# Fitting a nanobody to a bacterial ABC transporter-like protein

This site on a bacterial ABC transporter-like protein mixes nonpolar side chains with charges of both signs. A binder must cover the greasy surface without stripping water from polar groups that then find no partner. Every structure and binding verdict here comes from computation, not experiment.

Target sequence: MMLLRGEELSKSYVIGDQRIHAVHTVSVDIVPGEFVAVIGHSGSGKSTLLSMLGGLTRPTSGTVYFENESLWGQRDSRRSLMRNERIGFVFQFSSLIPTLTALDNVVLPRMFGRERVSADVYSQAEALLDTVGLTEKIHCYPSELSGGQQRRVAIARSLINRPKLLFADEPTGDLDEQTEAEVMDLLLQTLNQDGTALLMVTHNNALAERADRVLKMKDGRLL

Starting nanobody: QVQLVESGGGMVQPGGSLRLSCAASGFTISDNEMSWVRRAPGKGPEWVSTIYWSDGSTSYAESVEGRFTISRDNAKNTLYLQMNSLKPEDTALYYCAKLGFLSPSGLQDYWGQGTQVTVSS

This is the structural model for those sequences.
């Protein structure tokens, strides 16, 4: 029924002697295969909300359920495993390991909690890199790739574990308009092929209009 | 500026020990899940160990369990990997990592440059 449910999520930080209320009692749900966009200005709480929903940042209050299992009610090691196996992430900034090839970067998430990555996983990673249009670049290092190409590697990496839900934080924010369109078309096509749900935070209204639902966030609240 | 800098690598004989360090700046290491990853010559990357944020629990790859210990010093904002009973197959470039760090500007991943460990007679 629901893939993910965030219930009355709040997050506060202390920076110096000041308390910052990043998110104020936000509830959100995602059904399987759904594309949800969250829009708002910088500082609206979008990335904080995404990180709580994705199991990266503990809420001050509230809870998250993934497939009816409490994400934050688990020990850290169990939550890390659930996150790694079921959830993918595409971050705004390049997260590629500069001393690993594109291929090695893509296999990286499969190795967590495991001793070795099988030859079958390398074949899967090659197929993902082919899907994102990088067949001739699989042995290239990040320094040999354009920003758009690095982003495509990050997309392939986020899908190696065949997640049910992908979180994307400004996935094309540093790309020119044409490259952005190409990367977004590719991402959405790839996710649709596997029935993968997407939650994307962005300030780009044109990208958000492609979503099944658009949620607006201001001053830590959903409007 | 966020940075991870690994150190402590070197050459050792089989059965020897090394302690790797990863100095973090620009974020608080104790608020984050931190990992060690390695890459041996001619091989793909291999997960080594993770230390978890709130309960301080740790996990290890089977190949290193009982020999390696991950830890952190919150006052120095530094992650450690104590490596004992080293074997030639532990020869690799070792990286520390933080995935999905939440900063005021958004979510990011951080990796160090790596430190080389060579185990040979």
């Amino acid at each position: 029924m629901m893939l993910l449910r965030g219930e009355e999520l709040s997050k506060s930080y202390v920076i110096g002697d000041q308390r910052i209320h990043a998110v104020h009692t936000v509830s959100v749900d995602i059904v399987p295969g759904e594309f949800v966009a969250v829009i708002g200005h910088s500082g609206s709480g979008k990335s904080t909300l995404l990180s709580m929903l994705g199991g990266l940042t503990r809420p001050t209050s509230g809870t998250v359920y993934f497939e009816n299992e409490s994400l934050w009610g688990q020990r850290d090691s169990r939550r890390s495993l659930m996150r790694n196996e079921r959830i993918g992430f595409v971050f705004q900034f390049s997260s590629l390991i500069p001393t690993l090839t594109a291929l090695d970067n893509v296999v990286l998430p499969r190795m967590f909690g495991r001793e070795r990555v099988s030859a079958d996983v390398y074949s899967q990673a090659e197929a993902l890199l082919d899907t994102v249009g990088l067949t001739e670049k699989i042995h290239c290092y990040p320094s040999e790739l354009s920003g758009g190409q690095q982003r495509r590697v990050a997309i392939a990496r986020s899908l190696i574990n065949r997640p049910k839900l992908l979180f994307a934080d400004e996935p094309t924010g540093d790309l020119d308009e044409q490259t952005e369109a190409e990367v977004m078309d590719l991402l959405l096509q790839t996710l649709n092929q596997d029935g993968t749900a997407l939650l994307m935070v962005t300030h780009n209204n044109a990208l958000a209009e492609r979503a099944d639902r658009v949620l607006k966030m201001k001053d830590g609240r959903l409007l | 500026q966020v940075q991870l800098v690994e150190s402590g690598g070197g050459m050792v004989q089989p059965g020897g020990s090394l302690r790797l360090s990863c100095a973090a700046s620009g974020f608080t290491i104790s608020d984050n899940e931190m990992s060690w990853v390695r890459r041996a010559p001619g091989k793909g990357p291999e997960w080594v160990s993770t230390i978890y944020w709130s309960d301080g629990s740790t996990s290890y790859a089977e190949s290193v369990e009982g020999r390696f210990t991950i830890s952190r010093d919150n006052a120095k904002n530094t992650l450690y990997l104590q490596m004992n009973s080293l074997k030639p197959e532990d020869t690799a470039l070792y990286y520390c990592a933080k995935l999905g760090f939440l900063s005021p500007s958004g979510l990011q991943d951080y990796w160090g440059q790596g430190t080389q460990v060579t185990v040979s007679s």

Residues are numbered sequentially along each chain, not by an antibody scheme. All substitutions are in the nanobody, whose binding loops are CDR1, CDR2 and CDR3. Each step is compared with the current lead, initially the starting design.

## 1. Positions 55 and 100

The binder receives histidine in place of Asp55 (CDR2) and valine in place of Gly100 (CDR3). Asp55 forms a salt bridge with target Arg75 and a backbone hydrogen bond with the like-charged Asp76; Gly100 grazes target Leu56 and Phe91.

The pair is predicted to be damaging. Valine rests against Leu56 and Phe91, but histidine gives up the polar bonds. Either substitution could be responsible.

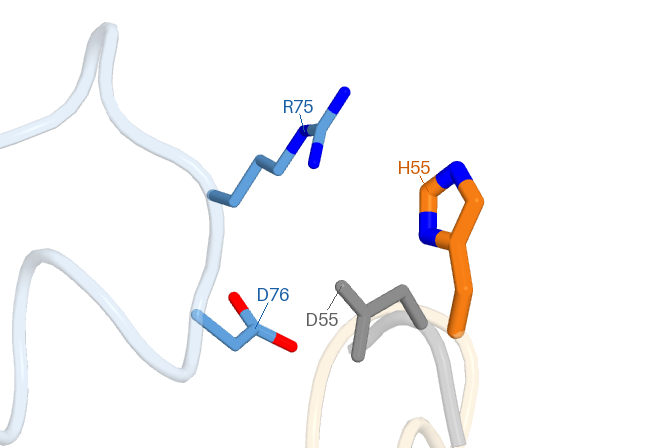
Histidine (orange) in place of Asp55 (gray), with target Arg75 and Asp76 in blue. Here and below, any dashes link polar atoms that lie close in one sampled model; a bond that most other predictions lack is treated as absent in the text.

## 2. Positions 52 and 107

Histidine in place of Tyr52 (CDR2) accompanies tyrosine in place of Leu107 (CDR3). Tyr52 lies against target Asp76, Ser77 and Ser80. Leu107 nestles among target Leu50, Ser51, Leu56 and Phe91, with a backbone hydrogen bond to Asp169.

Together they are predicted to be damaging. Histidine loses Ser80, while the new tyrosine hydrogen-bonds to Ser51 but loses Leu50 and Asp169. Its ring may fit poorly, though its effect is not isolated.

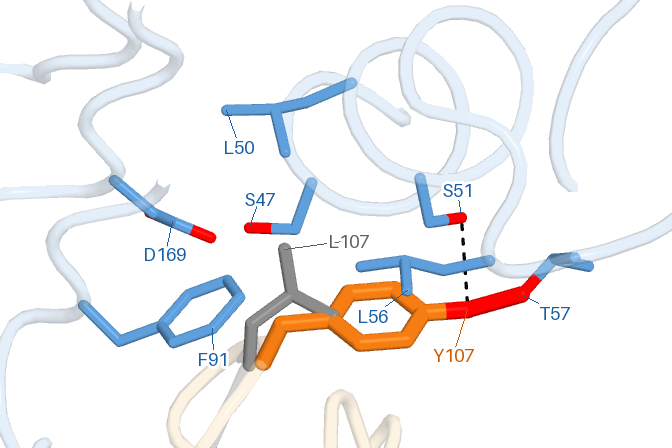
Tyrosine in place of Leu107, with target Leu50, Ser51, Phe91 and Asp169.

## 3. Position 105

This step puts valine in place of Ser105, a CDR3 residue that skims target Gln92 and Phe93.

Valine is predicted to be tolerated, with no clear gain, and is not retained. It leans on Phe93, and binder Arg39 gains a salt bridge to target Asp104, apparently to little net effect.

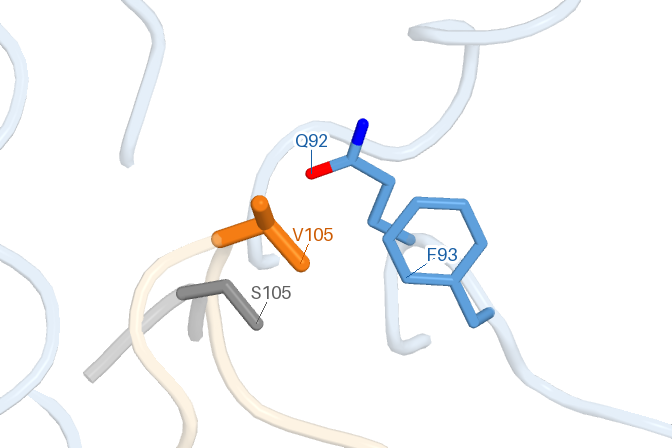
Valine in place of Ser105, with target Gln92 and Phe93.

## 4. Position 55

Glutamate in place of Asp55 lengthens the acid that pairs with target Arg75 and sits beside Asp76.

The substitution is predicted to be advantageous, and this design becomes the current lead. Glutamate loses the salt bridge and the backbone hydrogen bond yet stays near the negative Asp76, so the contacts do not explain the gain.

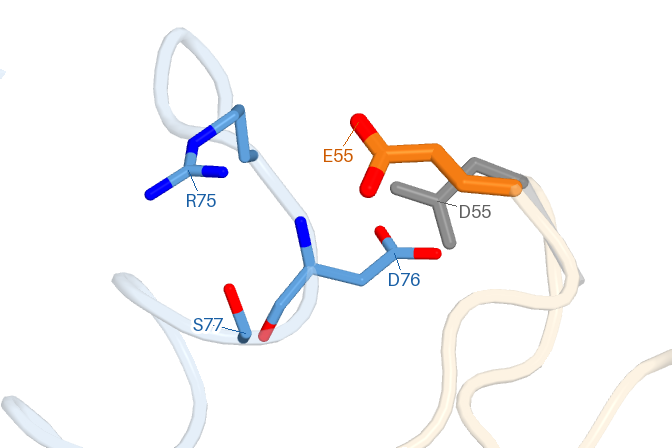
Glutamate in place of Asp55, with target Arg75, Asp76 and Ser77.

## 5. Positions 52 and 102

Next come glutamate in place of Tyr52, which covers target Asp76, Ser77 and Ser80, and methionine in place of Leu102 (CDR3), which meets target Ser47 and Thr48.

This combination is predicted to be severely damaging. Glutamate hydrogen-bonds to Ser80 but presses against Asp76, methionine loses Thr48, and binder Trp47 parts from target Gly113 and Arg114. Repulsion between the acids and thinner packing may both contribute.

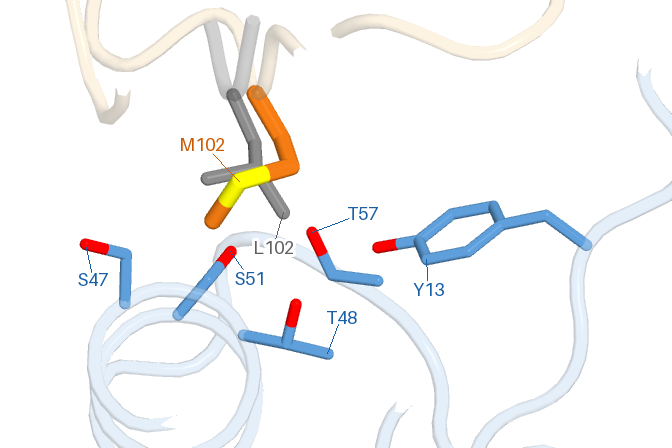
Methionine in place of Leu102, with target Ser47, Thr48 and Ser51.

## 6. Position 107

Glycine in place of Leu107 removes the side chain lodged among target Leu50, Ser51, Leu56 and Phe91.

Its removal is predicted to be damaging. Glycine only brushes Phe91, the backbone bond to target Asp169 disappears, and the nanobody shifts on the target. A nonpolar side chain here probably anchors CDR3.

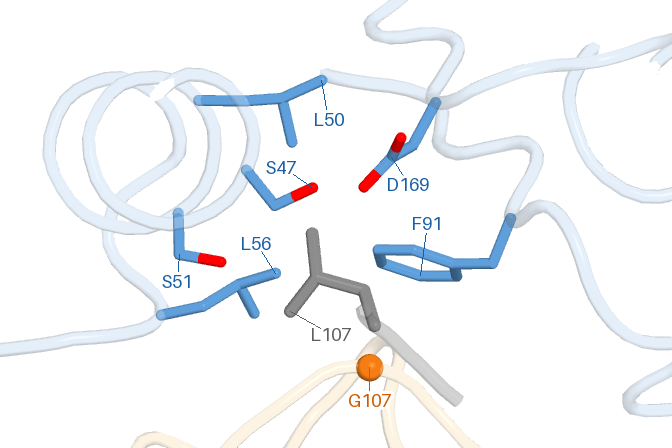
Glycine in place of Leu107, with target Leu50, Leu56, Phe91 and Asp169.

## 7. Position 100

Leucine in place of Gly100 adds bulk where the binder scarcely reaches target Leu56 and Phe91.

The larger residue is predicted to be damaging. It contacts both, along with target Phe89, but binder Leu107 loses target Ser51, and binder Asp109 loses its backbone bond to target Ser95. Filling this space seems to disturb the rest of the loop.

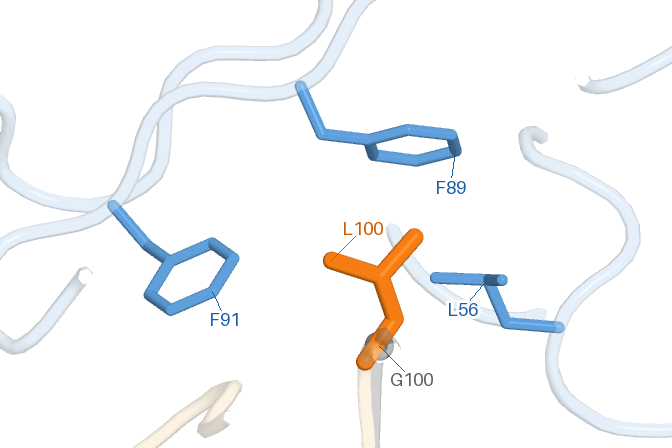
Leucine in place of Gly100, with target Leu56, Phe89 and Phe91.

## 8. Positions 54 and 100

Threonine in place of Ser54 (CDR2) joins leucine in place of Gly100. The serine has a backbone hydrogen bond to target Asp76; the glycine lightly touches target Leu56 and Phe91.

The result is predicted to be damaging. Threonine adds hydrogen bonding to Asp76 and leucine packs as before, but neighboring CDR3 residues lose target Thr48 and Ser51. Step 7 suggests that leucine alone could account for the setback.

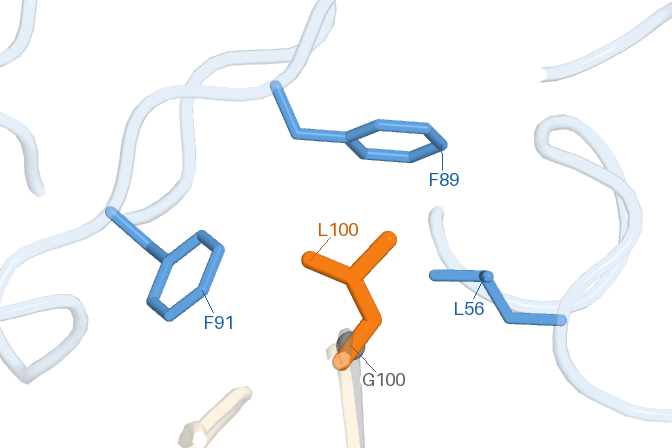
Leucine in place of Gly100, beside target Leu56, Phe89 and Phe91.

## 9. Position 109

Lysine in place of Asp109 reverses a CDR3 charge. The aspartate touches target Phe91, makes a backbone hydrogen bond with Ser95 and forms a salt bridge with Arg157.

The reversal is predicted to be severely damaging. Lysine finds no lasting partner, the nanobody moves, and CDR3 loses packing against target Ser47, Thr48 and Leu50. Lost polar bonds and repulsion from Arg157 are plausible causes.

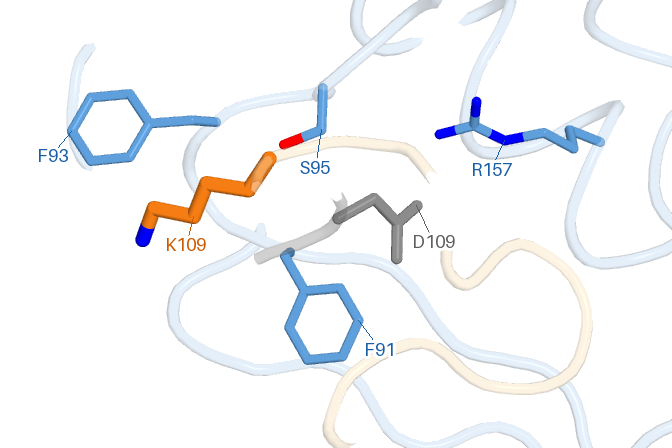
Lysine in place of Asp109, with target Phe91, Ser95 and Arg157.

## 10. Positions 52 and 107

The binder takes phenylalanine in place of Tyr52, against target Asp76, Ser77 and Ser80, and isoleucine in place of Leu107, against target Leu50, Ser51, Leu56 and Phe91.

Predicted to be advantageous, the pair enters the current lead. Phenylalanine preserves the ring's contacts, suggesting that the hydroxyl is dispensable. Isoleucine trades target Leu56 for Ser47 and keeps the backbone bond to Asp169. Binder Leu102 gains target Ser51, although binder Asp109 loses its salt bridge. Packing may be better, but neither substitution can be credited separately.

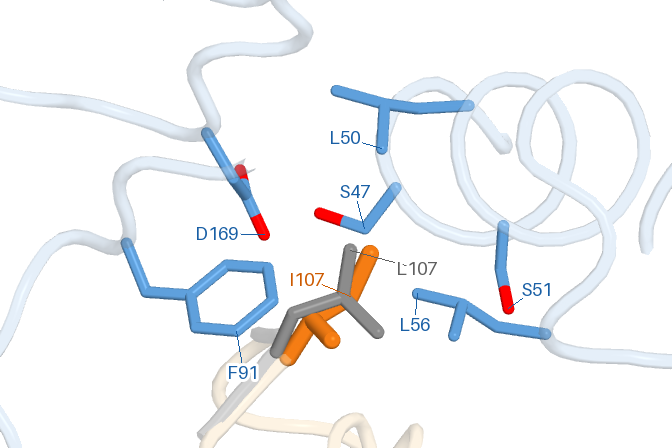
Isoleucine in place of Leu107, with target Ser47, Leu50, Phe91 and Asp169.

## 11. Positions 54 and 106

Methionine in place of Ser54 is combined with tyrosine in place of Gly106 (CDR3). Ser54 hydrogen-bonds to target Asp76, while Gly106 just reaches target Ser47 and Asp169.

These substitutions are predicted to be severely damaging. Methionine exchanges the Asp76 bonds for contact with target Arg58, tyrosine makes no stable contact, and binder Ile107 loses target Leu50. The cost may lie in the missing bonds, a distorted CDR3 or both.

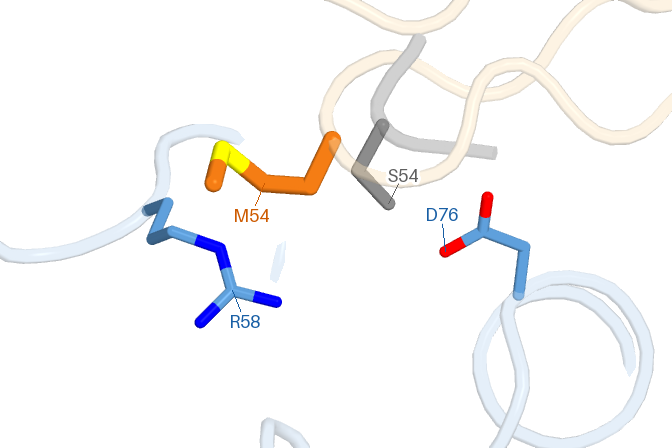
Methionine in place of Ser54, with target Arg58 and Asp76.

## 12. Position 55

Lysine in place of Glu55 puts a positive charge where a negative one lies near target Asp76.

Although it removes a like-charge pairing, lysine is predicted to be damaging. It has no steady hold on the target. Other CDR2 residues gain contacts, while binder Trp111 loses target Phe112, leaving no clear explanation.

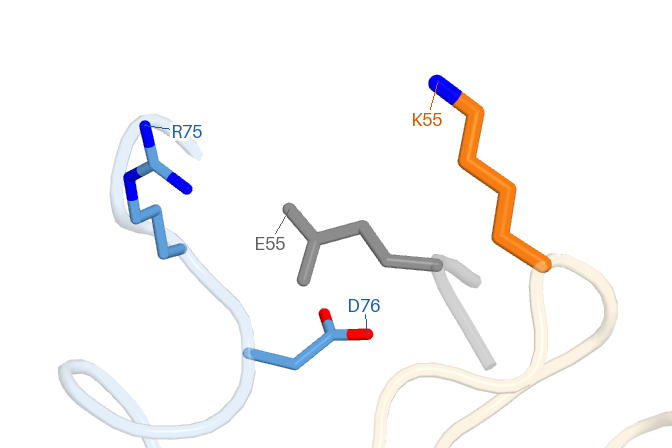
Lysine in place of Glu55, with target Arg75 and Asp76.

## 13. Position 101

Leucine in place of Phe101 alters a CDR3 residue with no persistent target contact.

This substitution is predicted to be advantageous and is carried into the current lead. Leucine also stays clear of the target, but binder Glu55 no longer sits close to target Asp76. The benefit may be indirect, through loop shape or eased repulsion.

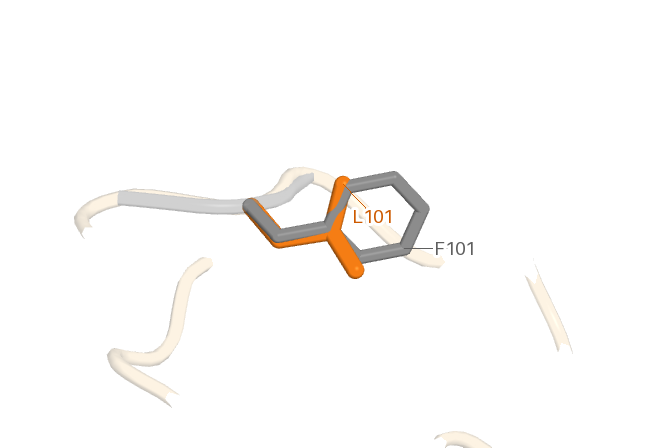
Leucine in place of Phe101, with no target residue near enough to draw.

## 14. Positions 33 and 105

Here proline in place of Glu33 (CDR1) comes with alanine in place of Ser105. Glu33 hydrogen-bonds to target Ser80 and forms a salt bridge with Arg83; Ser105 grazes target Gln92.

The step is predicted to be severely damaging. Alanine meets target Phe93, but proline forfeits the polar bonds and hardly reaches Arg83. Since valine at 105 is tolerated in step 3, proline is the likelier cause, though it is not tested alone.

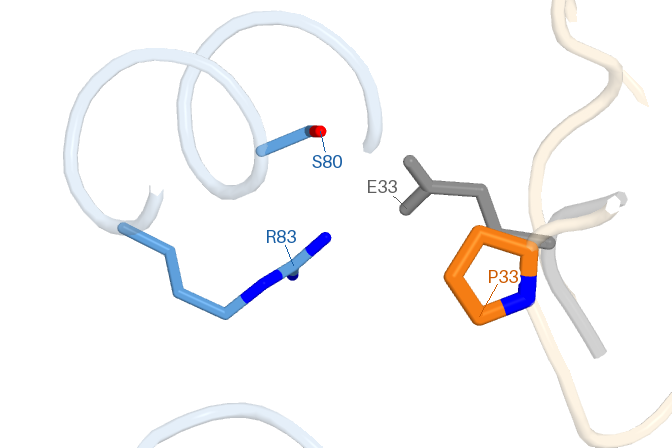
Proline in place of Glu33, with target Ser80 and Arg83.

## 15. Position 30

Glycine in place of Ser30 trims a CDR1 residue that does not steadily engage the target.

The trim is predicted to be tolerated, and the current lead stays unchanged. Glycine likewise has no lasting contact, which probably explains the indifference.

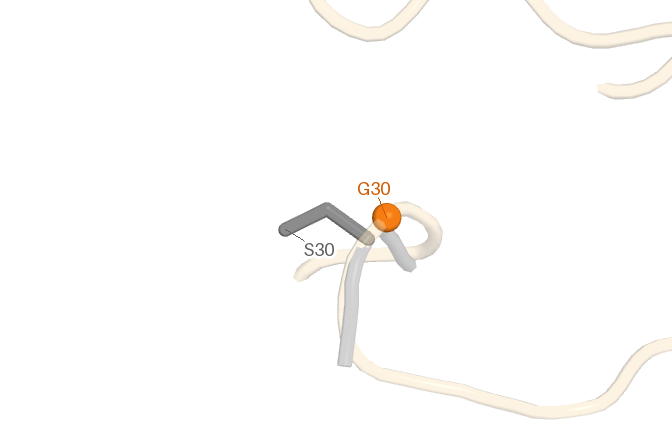
Glycine in place of Ser30, with no target residue close enough to show.

## 16. Positions 106 and 109

Tyrosine in place of Gly106 is paired with tyrosine in place of Asp109. The glycine skims target Ser47 and Asp169; the aspartate touches target Phe91 and has a backbone bond to Ser95.

The double substitution is predicted to be severely damaging. Binder Tyr106 meets target Phe93, and binder Tyr109 lies against target Phe91 and Arg157. However, the Ser95 bond disappears, as do the contacts of binder Leu99 with target Phe112 and binder Leu102 with target Ser47. The rings may crowd CDR3 out of position.

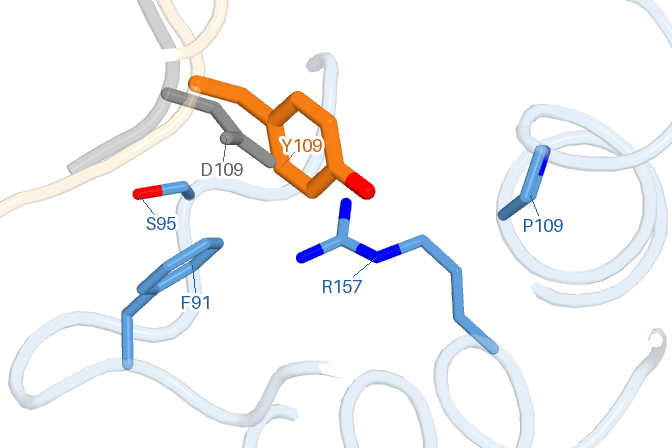
Tyrosine in place of Asp109, with target Phe91, Ser95, Pro109 and Arg157.

## The resulting design

The best design overall comes from step 13: QVQLVESGGGMVQPGGSLRLSCAASGFTISDNEMSWVRRAPGKGPEWVSTIFWSEGSTSYAESVEGRFTISRDNAKNTLYLQMNSLKPEDTALYYCAKLGLLSPSGIQDYWGQGTQVTVSS

It carries phenylalanine in place of Tyr52, glutamate in place of Asp55, leucine in place of Phe101 and isoleucine in place of Leu107. It is predicted to be far better than the start, with a confidently modelled interface.

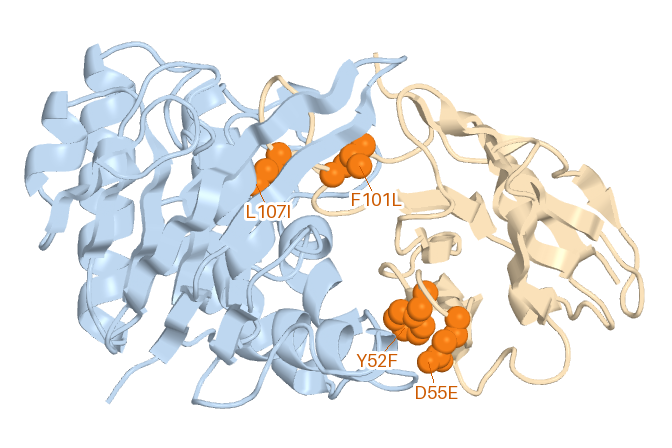
The final complex, with the target pale blue, the binder pale orange and the substituted side chains as orange spheres.

## What this target asks of a binder

The predictions favor a branched aliphatic side chain at binder position 107, against target Leu50 and Phe91. The favored designs also keep leucine at 102 and an uncharged aromatic ring at 52, though both are varied only in pairs. Binder framework residues Val37, Pro45, Trp47, Tyr95 and Trp111, never varied, cover the target's nonpolar surface around Ile97, Leu108 and Phe112.

Among polar binder residues, the predictions favor Asp109 beside target Ser95 and, on paired evidence, Glu33 facing target Arg83 and Ser54 bonded to target Asp76. Glutamate at 55 and leucine at 101 are preferred despite lacking steady contacts in the final complex.

They disfavor lysine at 55 or 109, glycine at 107, and bulk in place of Gly100 or, less certainly, Gly106. New packing appears to be worth little when it unsettles the contacts that CDR3 already makes.